# Interface mutations in a nanobody designed against bacterial hemerythrin

The target is a bacterial hemerythrin, a member of a family of helical, non-heme iron proteins. The site is a largely helical surface of mixed hydrophobic and polar residues, adjoining the N-terminal loop.

Target sequence: MPLMVWNEKLSVGIAQFDEEHKQLVALVNQLFDAVQAGRSKEALGGILDSLVAYTKSHFTHEEEHFARLGYPDRDAHKAEHDALASQVLEVQRKYHAGATATLSMEVMNFLKNWLIKHIQGTDKKYGPFLKEKGVA

Starting nanobody sequence: DVQLVESGGGLVQAGGSLRLSCAASGFTSDISLMYWGRQAPGKGREWVSGIFYEDGEIYYADSVKGRFTISRDNAKNTLYLQMNNLKPEDTALYYCARQRTGRPFDSYWGQGTQVTVSS

In silico complex, binder last:
Amino acid sequence: MPLMVWNEKLSVGIAQFDEEHKQLVALVNQLFDAVQAGRSKEALGGILDSLVAYTKSHFTHEEEHFARLGYPDRDAHKAEHDALASQVLEVQRKYHAGATATLSMEVMNFLKNWLIKHIQGTDKKYGPFLKEKGVA
Amino acid sequence: DVQLVESGGGLVQAGGSLRLSCAASGFTSDISLMYWGRQAPGKGREWVSGIFYEDGEIYYADSVKGRFTISRDNAKNTLYLQMNNLKPEDTALYYCARQRTGRPFDSYWGQGTQVTVSS
């Protein structure tokens, strides 16, 4: 059973970003499946690295749209992005330094809840704005 | 003043069963995860099973799937772990934990209850 299941409550109404959010959900599920299976440190590390890289790329992509189009809440939105990015980078750093316990159920639950809350709350706010500016 | 108290551990022969309990007190509605973990001598902590509060979904580590069953009694504020077909590899200190909502690295921990499985 996947940790996260995509549903329409997670849609922000912008097809491009809905697809990117689906990719984030898929990466979190992939990491969770590997944790459940007790897969090797190398396998978990690889999936974690992919998740971190995609998260940073996705956040940059949203922030570039906000800056180009003048999204009023862009600074507050970036602050949430920076907070999560800091957390996942710390998890990544500790993991590669040998602290394998940091890929615990606590980390997975944090990622799930943060992503759901961020998408359904903060990301949903940009949908109407981006549509008004011609982004679909 | 949140407290978690595990009980039900002991010495058991391989193939046997034990039921662990984790009584909680002082808890509010800010819990997002309840789980059992274990730590064998000289090894790191390993998660065993958890219940995600928001959707009630239950997950098991593959090493215990089909042998262990997690459950809860909300009226008694108690988390349980039924352990069947125990193996020497299950020997560990078993602890329960509850993660606070919005607190990624902030959990309440019990002291643990020892489970020893003899061959």

All structures and binding effects described here are computed, not measured. Numbering is sequential along each chain and follows no antibody scheme.

Initially, the nanobody's CDR loops gather around target Met105, Glu106 and Asn109, while its framework meets target Val35, Gln36 and Ala37. Every mutation is in the nanobody. Each variant is made from, and compared with, the best design so far, called the current lead.

## Asparagine in place of Tyr59

Tyr59, in CDR2, lies against target Met1, Leu3 and Phe32 and hydrogen-bonds to the Pro2 backbone. With asparagine here, the variant is a far poorer predicted binder. No reliable pose emerges, but a short amide probably cannot cover this hydrophobic patch.

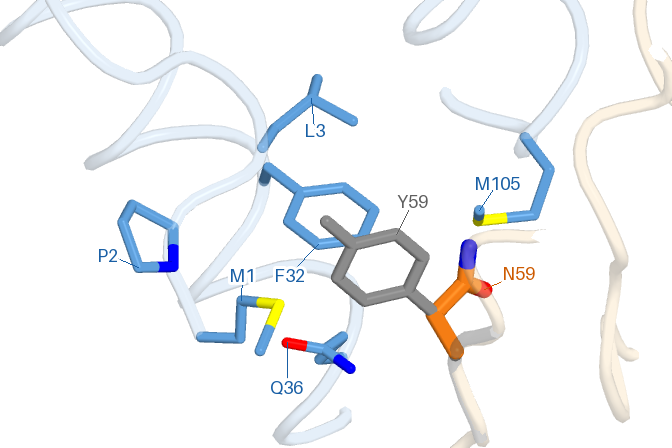
Asparagine (orange) in place of Tyr59 (gray) is overlaid on the earlier pose, with target residues including Met1, Leu3 and Phe32 in blue. The close-ups each come from a single predicted structure, whose polar contacts are dashed; the text follows the consensus of the predictions, so the two can differ.

## Leu32, Ile52, Trp55 and Tyr104

This variant has leucine in place of Ser32, isoleucine in place of Phe52, tryptophan in place of Asp55 and tyrosine in place of Pro104. Ser32 hydrogen-bonds to target Asn109, Phe52 touches Leu3, Met105 and Asn109, Asp55 pairs with Lys112, and Pro104 meets Phe110. The result is a much poorer predicted binder, with an uncertain pose. Losing two polar links may contribute, though no mutation is isolated.

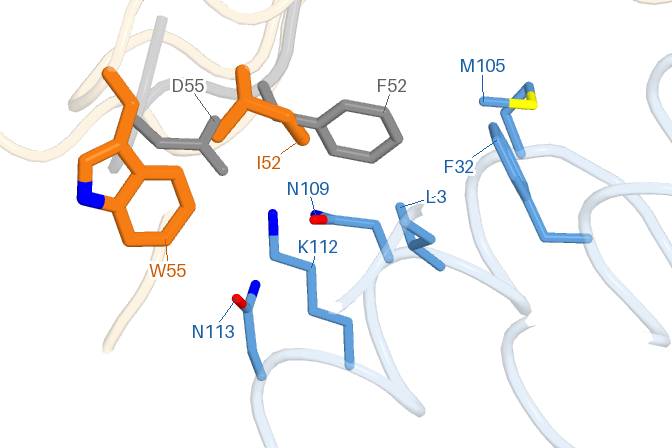
Isoleucine in place of Phe52 and tryptophan in place of Asp55 are overlaid on the earlier pose near target Met105 and Lys112.

## Tyrosine in place of Phe52

Tyrosine adds a hydroxyl to the CDR2 ring that rests on target Leu3, Met105 and Asn109. This makes a far poorer predicted binder. Its contacts cannot be assigned, but the site may lack room for the longer side chain.

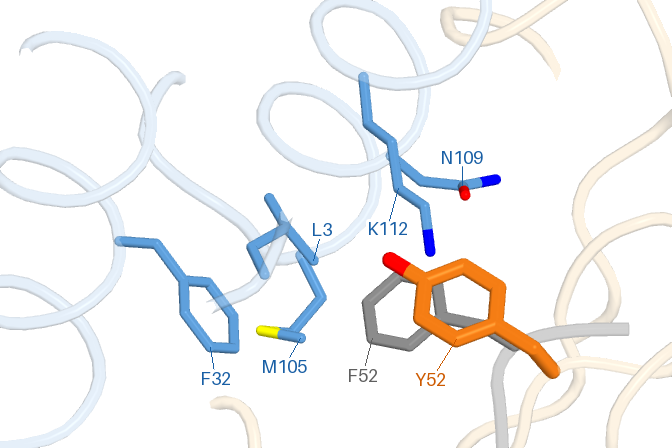
Tyrosine in place of Phe52 is overlaid on the earlier pose beside target Leu3, Met105 and Asn109.

## Alanine in place of Ser32

Ser32, in CDR1, hydrogen-bonds to target Asn109. The alanine variant is a poorer predicted binder. It has no dependable pose, although the loss suggests that a hydroxyl is useful facing this target amide.

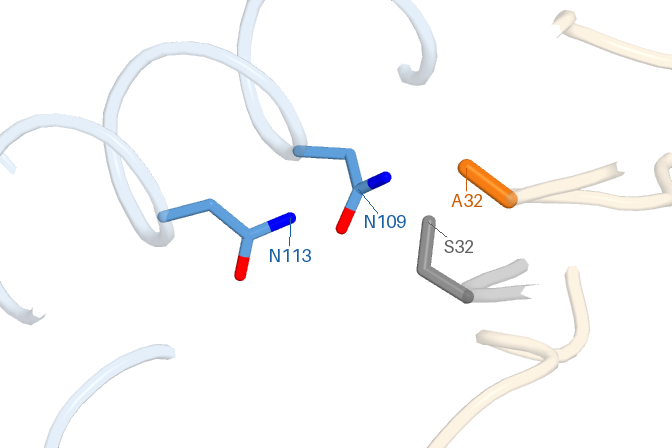
Alanine in place of Ser32 is shown with target Asn109 and Asn113.

## Ile33, Pro55, Thr104 and Thr105

The mutations are isoleucine in place of Leu33, proline in place of Asp55, and threonine in place of both Pro104 and Phe105. Leu33 touches target Met105 and Asn109, and the others meet Lys112, Phe110 and Val91, respectively. Together they yield a much poorer predicted binder that cannot be placed confidently. Removing a salt bridge along with hydrophobic CDR3 surface is a plausible cause.

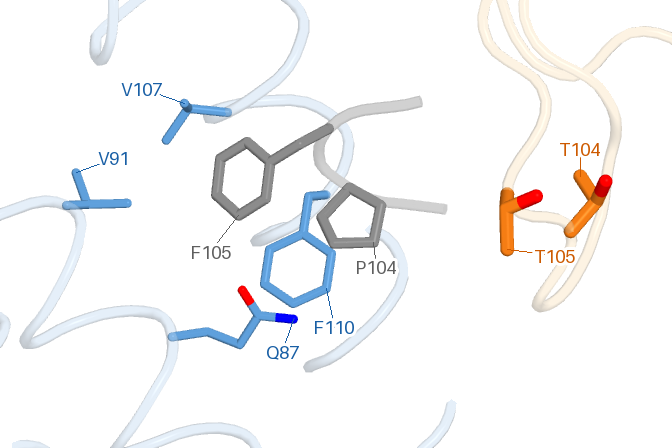
Threonines in place of Pro104 and Phe105 are overlaid on the earlier pose near target Val91 and Phe110.

## Tryptophan in place of Leu33

Leu33, in CDR1, sits against target Met105 and Asn109. Tryptophan gives a far poorer predicted binder. The pose is unresolved, but the indole may be too bulky for this central position.

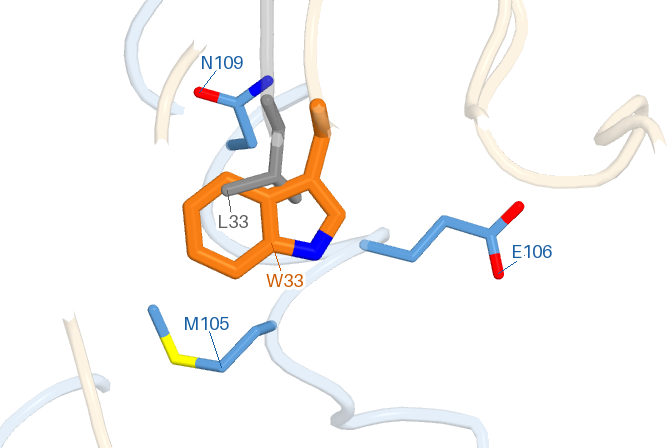
Tryptophan in place of Leu33 is shown with target Met105, Glu106 and Asn109.

## Serine in place of Phe52

Serine removes the ring that contacts target Leu3, Met105 and Asn109. The variant is a better predicted binder and becomes the current lead. Ser52 hydrogen-bonds to Asn109, while nanobody Tyr59 trades its contacts with target Met1 and Pro2 for packing against Met105 and a hydrogen bond to Lys112. These new interactions appear to outweigh the lost ring.

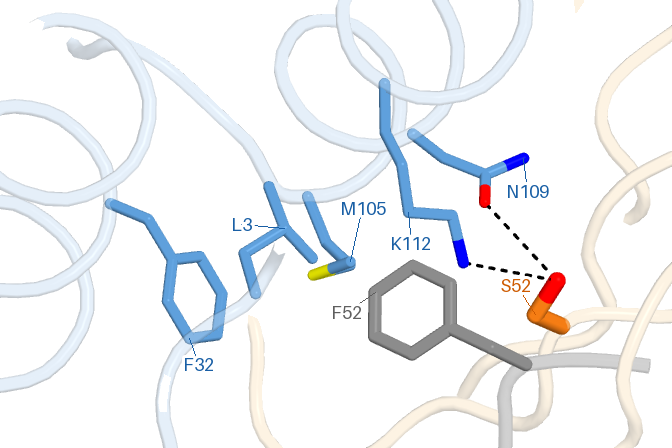
Serine in place of Phe52 is shown with target Leu3, Met105, Asn109 and Lys112.

## Phenylalanine in place of Tyr35

Tyr35, in CDR1, both touches and hydrogen-bonds to target Glu106. Phenylalanine makes a better predicted binder and is carried forward with Ser52. The ring keeps its packing without the hydrogen bond, so the contacts do not explain the gain. Possibly the hydroxyl costs more to remove from water than its bond repays.

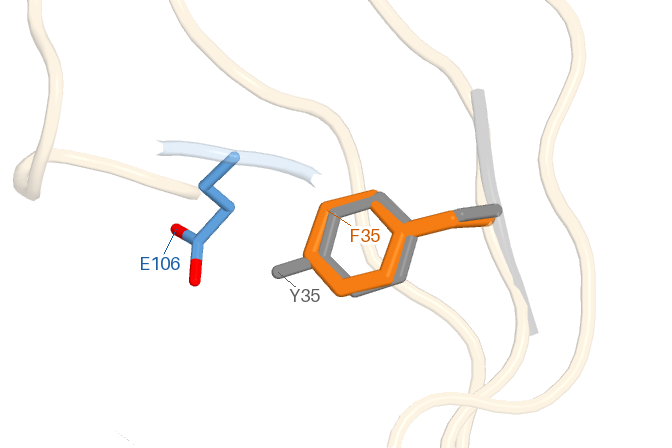
Phenylalanine in place of Tyr35 is shown beside target Glu106.

## Gln33, Phe59, Phe104 and Lys107

This variant puts glutamine in place of Leu33, phenylalanine in place of both Tyr59 and Pro104, and lysine in place of Ser107. On the target, Leu33 touches Met105 and Asn109; Tyr59 meets Leu3, Phe32, Met105 and Lys112; Pro104 contacts Val91 and Phe110; and Ser107 bonds to Glu106. The combination is a far poorer predicted binder, without a trustworthy pose. Losing two hydrogen-bonding hydroxyls may matter, as may altered packing.

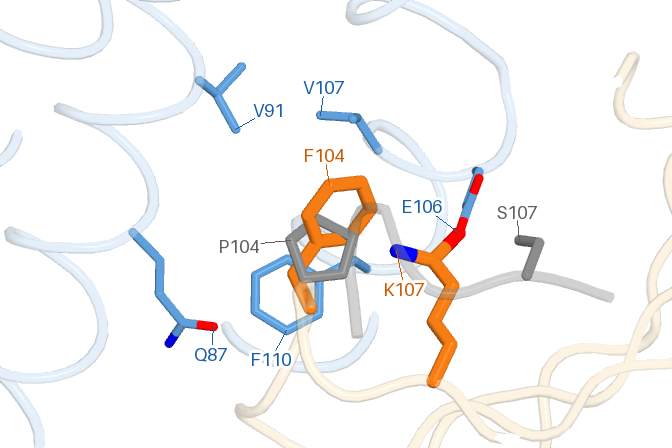
Phenylalanine in place of Pro104 and lysine in place of Ser107 are shown with target Val91, Glu106 and Phe110.

## Phenylalanine in place of Ser52

Ser52 hydrogen-bonds to target Asn109, and this mutation restores the original ring, now alongside Phe35. A much poorer predicted binder results. The ring again touches target Leu3, Met105 and Asn109, but nanobody Glu54 loses its hold on Asn113 and Tyr59 leaves Met105. In this setting, the ring seems to disturb its neighbors' contacts.

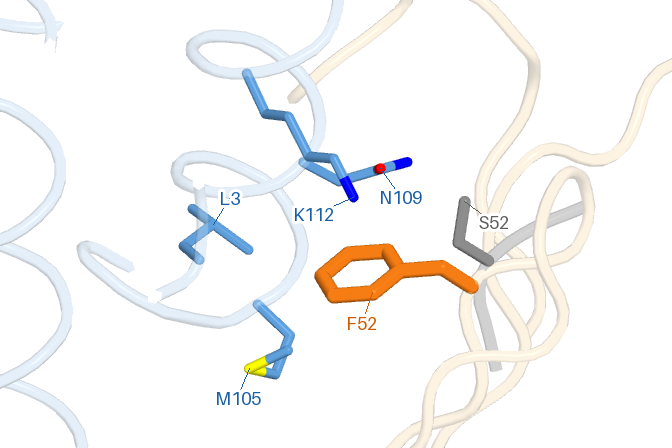
Phenylalanine in place of Ser52 is shown with target Leu3, Met105 and Asn109.

## Threonine in place of Gln99

Gln99, in CDR3, lies against target Glu106 and hydrogen-bonds to its backbone and to Asn109. With threonine, the nanobody is a poorer predicted binder. The packing survives, but both bonds disappear, as does the one from nanobody Ser107 to Glu106. Threonine is probably too short to bridge these partners, and a new contact between Phe105 and target Val107 does not compensate.

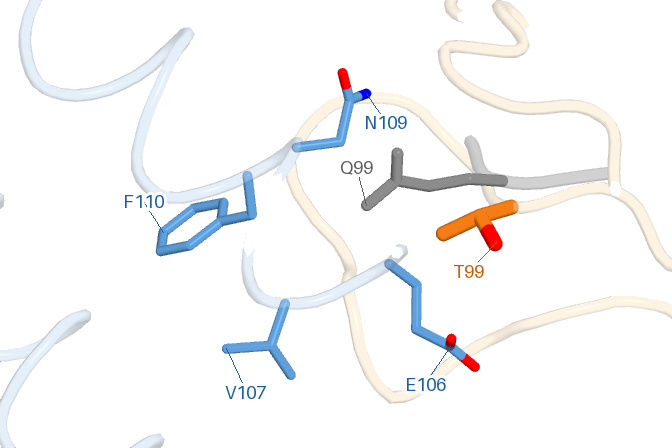
Threonine in place of Gln99 is shown with target Glu106, Val107 and Asn109.

## Tyr35, Asn52, Gly100 and Val104

Here the nanobody has tyrosine in place of Phe35, asparagine in place of Ser52, glycine in place of Arg100 and valine in place of Pro104. Phe35 touches target Glu106, Ser52 bonds to Asn109, Arg100 has no lasting contact, and Pro104 meets Val91 and Phe110. The variant is a comparable predicted binder, so the current lead stays.

Asn52 bonds to target Asn109 and Asn113, and Val104 reaches Gln87, Val91, Val107 and Phe110. Tyr35 only grazes Glu106, and Gly100 remains unengaged. Contacts lost at target Phe32, Val35 and Gln36 may cancel the gains.

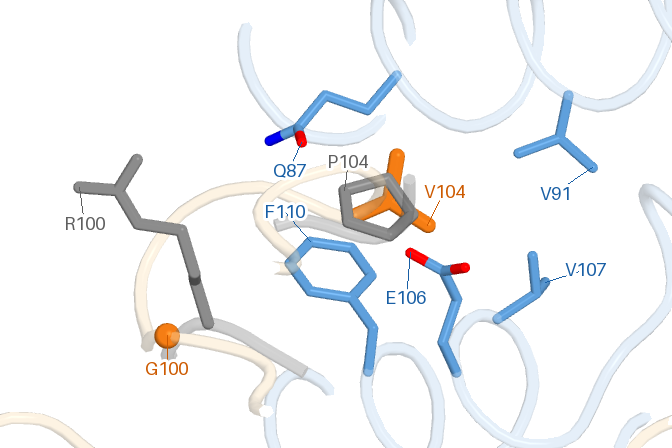
Valine in place of Pro104 and glycine in place of Arg100 are shown with target Gln87, Val91 and Phe110.

## Tyrosine in place of Phe105

In the current lead, Phe105 of CDR3 rests on target Val91, Lys94 and Thr102. The tyrosine variant is a poorer predicted binder. Tyr105 touches Val91, Lys94 and Val107 and bonds to the Val91 backbone, but framework Trp47 and Asp62 lose interactions around target Gln36. Accommodating the hydroxyl may tilt the framework away.

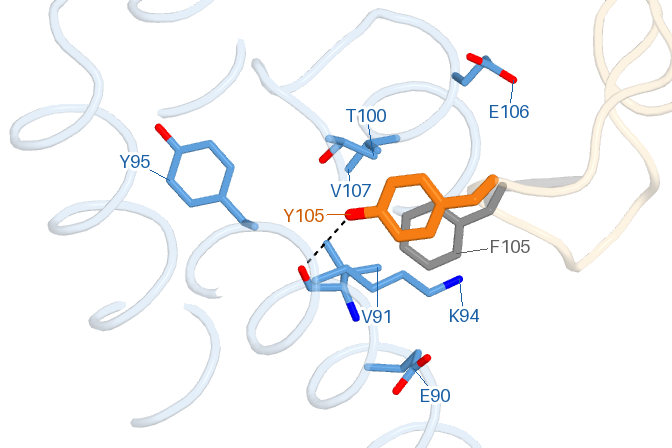
Tyrosine in place of Phe105 is shown with target Val91, Lys94 and Val107.

## Tryptophan in place of Phe105

Tryptophan enlarges the ring facing target Val91, Lys94 and Thr102. It too gives a poorer predicted binder. Trp105 contacts Val91, Lys94, Ala101 and Val107 and bonds to the Thr102 backbone, while nanobody Glu54 loses packing against Asn113. These contacts offer no clear explanation.

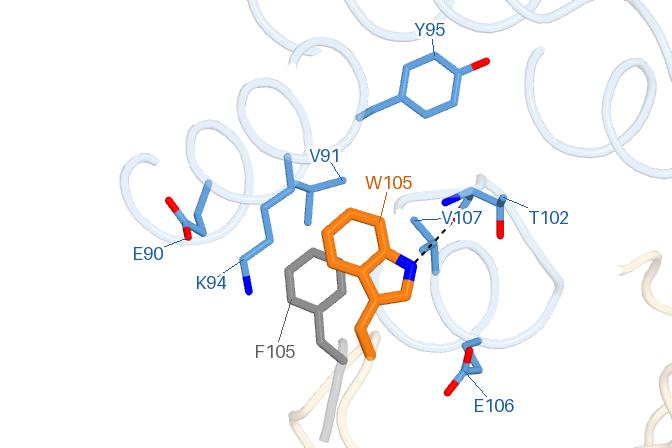
Tryptophan in place of Phe105 is shown with target Val91, Lys94 and Thr102.

## Thr32, Phe52, Thr99 and Asp102

This variant combines threonine in place of Ser32, phenylalanine in place of Ser52, threonine in place of Gln99 and aspartate in place of Gly102. The first three original residues all hydrogen-bond to target Asn109, Gln99 also engages Glu106, and Gly102 brushes Gln87 and Phe110. The combination is a better predicted binder, and all four mutations enter the current lead.

Thr32 keeps a backbone bond to target Asn109 and adds side-chain bonds to Asn109 and Asn113. Phe52 covers Leu3, Met105, Asn109 and Lys112, while Thr99 and Asp102 make little or no contact. Elsewhere, nanobody Phe35 reaches target Met105, Trp47 reaches Phe32, and Glu54 trades its Asn113 hydrogen bond for a salt bridge with Lys117. Because Phe52 and Thr99 are each unfavorable alone, their effects appear to depend on context. Thr32 may take over the bonding to Asn109, but no variant isolates it.

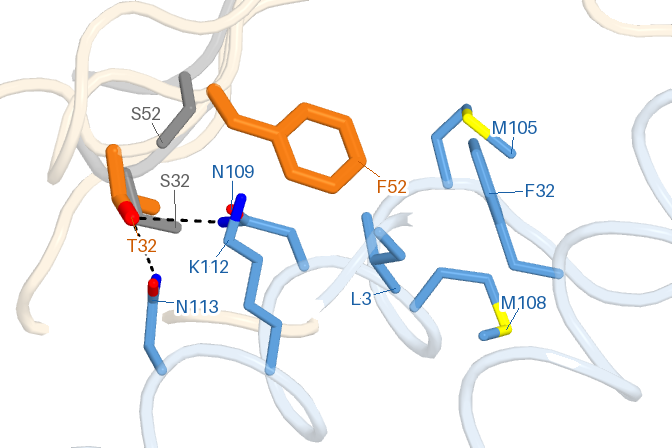
Phenylalanine in place of Ser52 and threonine in place of Ser32 are shown with target Met105, Asn109, Lys112 and Asn113.

## Val32, Arg33, His52 and Val54

The mutations are valine in place of both Thr32 and Glu54, arginine in place of Leu33 and histidine in place of Phe52. Thr32 bonds to target Asn109 and Asn113, Glu54 pairs with Lys117, and Leu33 and Phe52 both cover Met105 and Asn109. This is a far poorer predicted binder, with no reliable pose. Valine cannot reproduce the polar side-chain links, and arginine and histidine may suit the methionine badly.

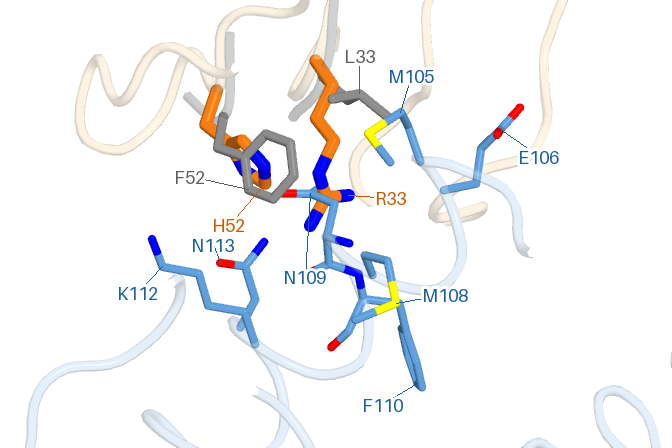
Histidine in place of Phe52 and arginine in place of Leu33 are overlaid on the earlier pose near target Met105 and Asn109.

## Aspartate in place of Phe52

Phe52 now contacts target Leu3, Met105, Asn109 and Lys112. Aspartate leaves the nanobody a much poorer predicted binder. It forms a salt bridge with Lys112, but the ring's packing is gone, nanobody Thr32 loses its Asn113 bond and its backbone bond to Asn109, and Phe35 leaves Met105. The new charge pair apparently cannot repay these losses.

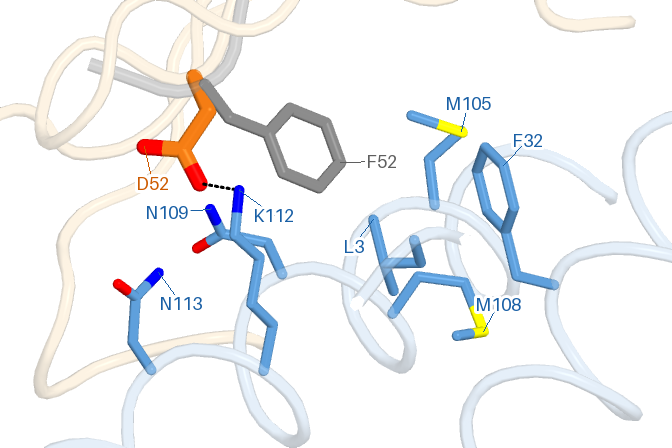
Aspartate in place of Phe52 is shown with target Leu3, Met105, Asn109 and Lys112.

## The final design and what the target favors

The best design has threonine in place of Ser32, phenylalanine in place of Tyr35, threonine in place of Gln99 and aspartate in place of Gly102, with position 52 back to phenylalanine. It is a far better predicted binder than the start, and its interface is modelled with confidence.

Final nanobody sequence: DVQLVESGGGLVQAGGSLRLSCAASGFTSDITLMFWGRQAPGKGREWVSGIFYEDGEIYYADSVKGRFTISRDNAKNTLYLQMNNLKPEDTALYYCARTRTDRPFDSYWGQGTQVTVSS

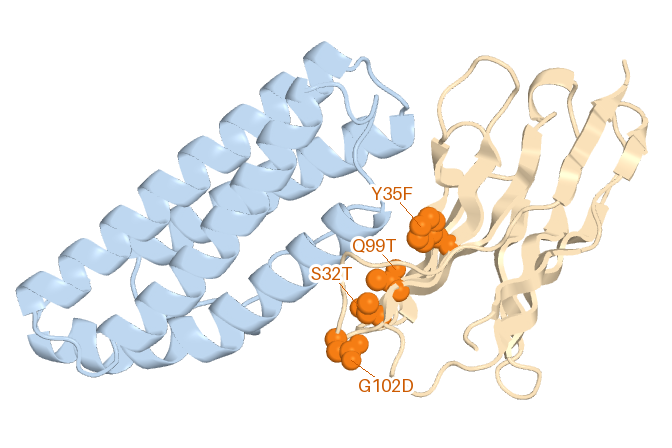
The final complex is shown with the target in pale blue, the nanobody in pale orange and side chains that differ from the start as orange spheres.

The predictions favor hydrophobic cover for target Met105, supplied by nanobody Leu33, Phe35, Trp47 and Phe52, with Tyr59 extending over target Met1, Leu3 and Phe32. Around this center they favor polar partners: a small hydroxyl-bearing residue at position 32 for target Asn109 and Asn113, acids at 54 and 55 for Lys117 and Lys112, and serine at 107 for Glu106. Support for the last three comes only from modelled contacts and combined mutations. At the edges, nanobody Pro104 and Phe105 cover target Phe110, and the backbones of Tyr60 and Asp62 hold Gln36.

Positions 52 and 99 are best judged with their neighbors. Serine and glutamine are preferred there alongside Ser32 and Gly102, whereas phenylalanine and threonine serve together with Thr32 and Asp102. In the settings tried, the predictions disfavor alanine at 32, tryptophan at 33, tyrosine or aspartate at 52, asparagine at 59 and anything larger than phenylalanine at 105. They also argue against adding a hydrogen bond or salt bridge when doing so loosens the rest of the interface.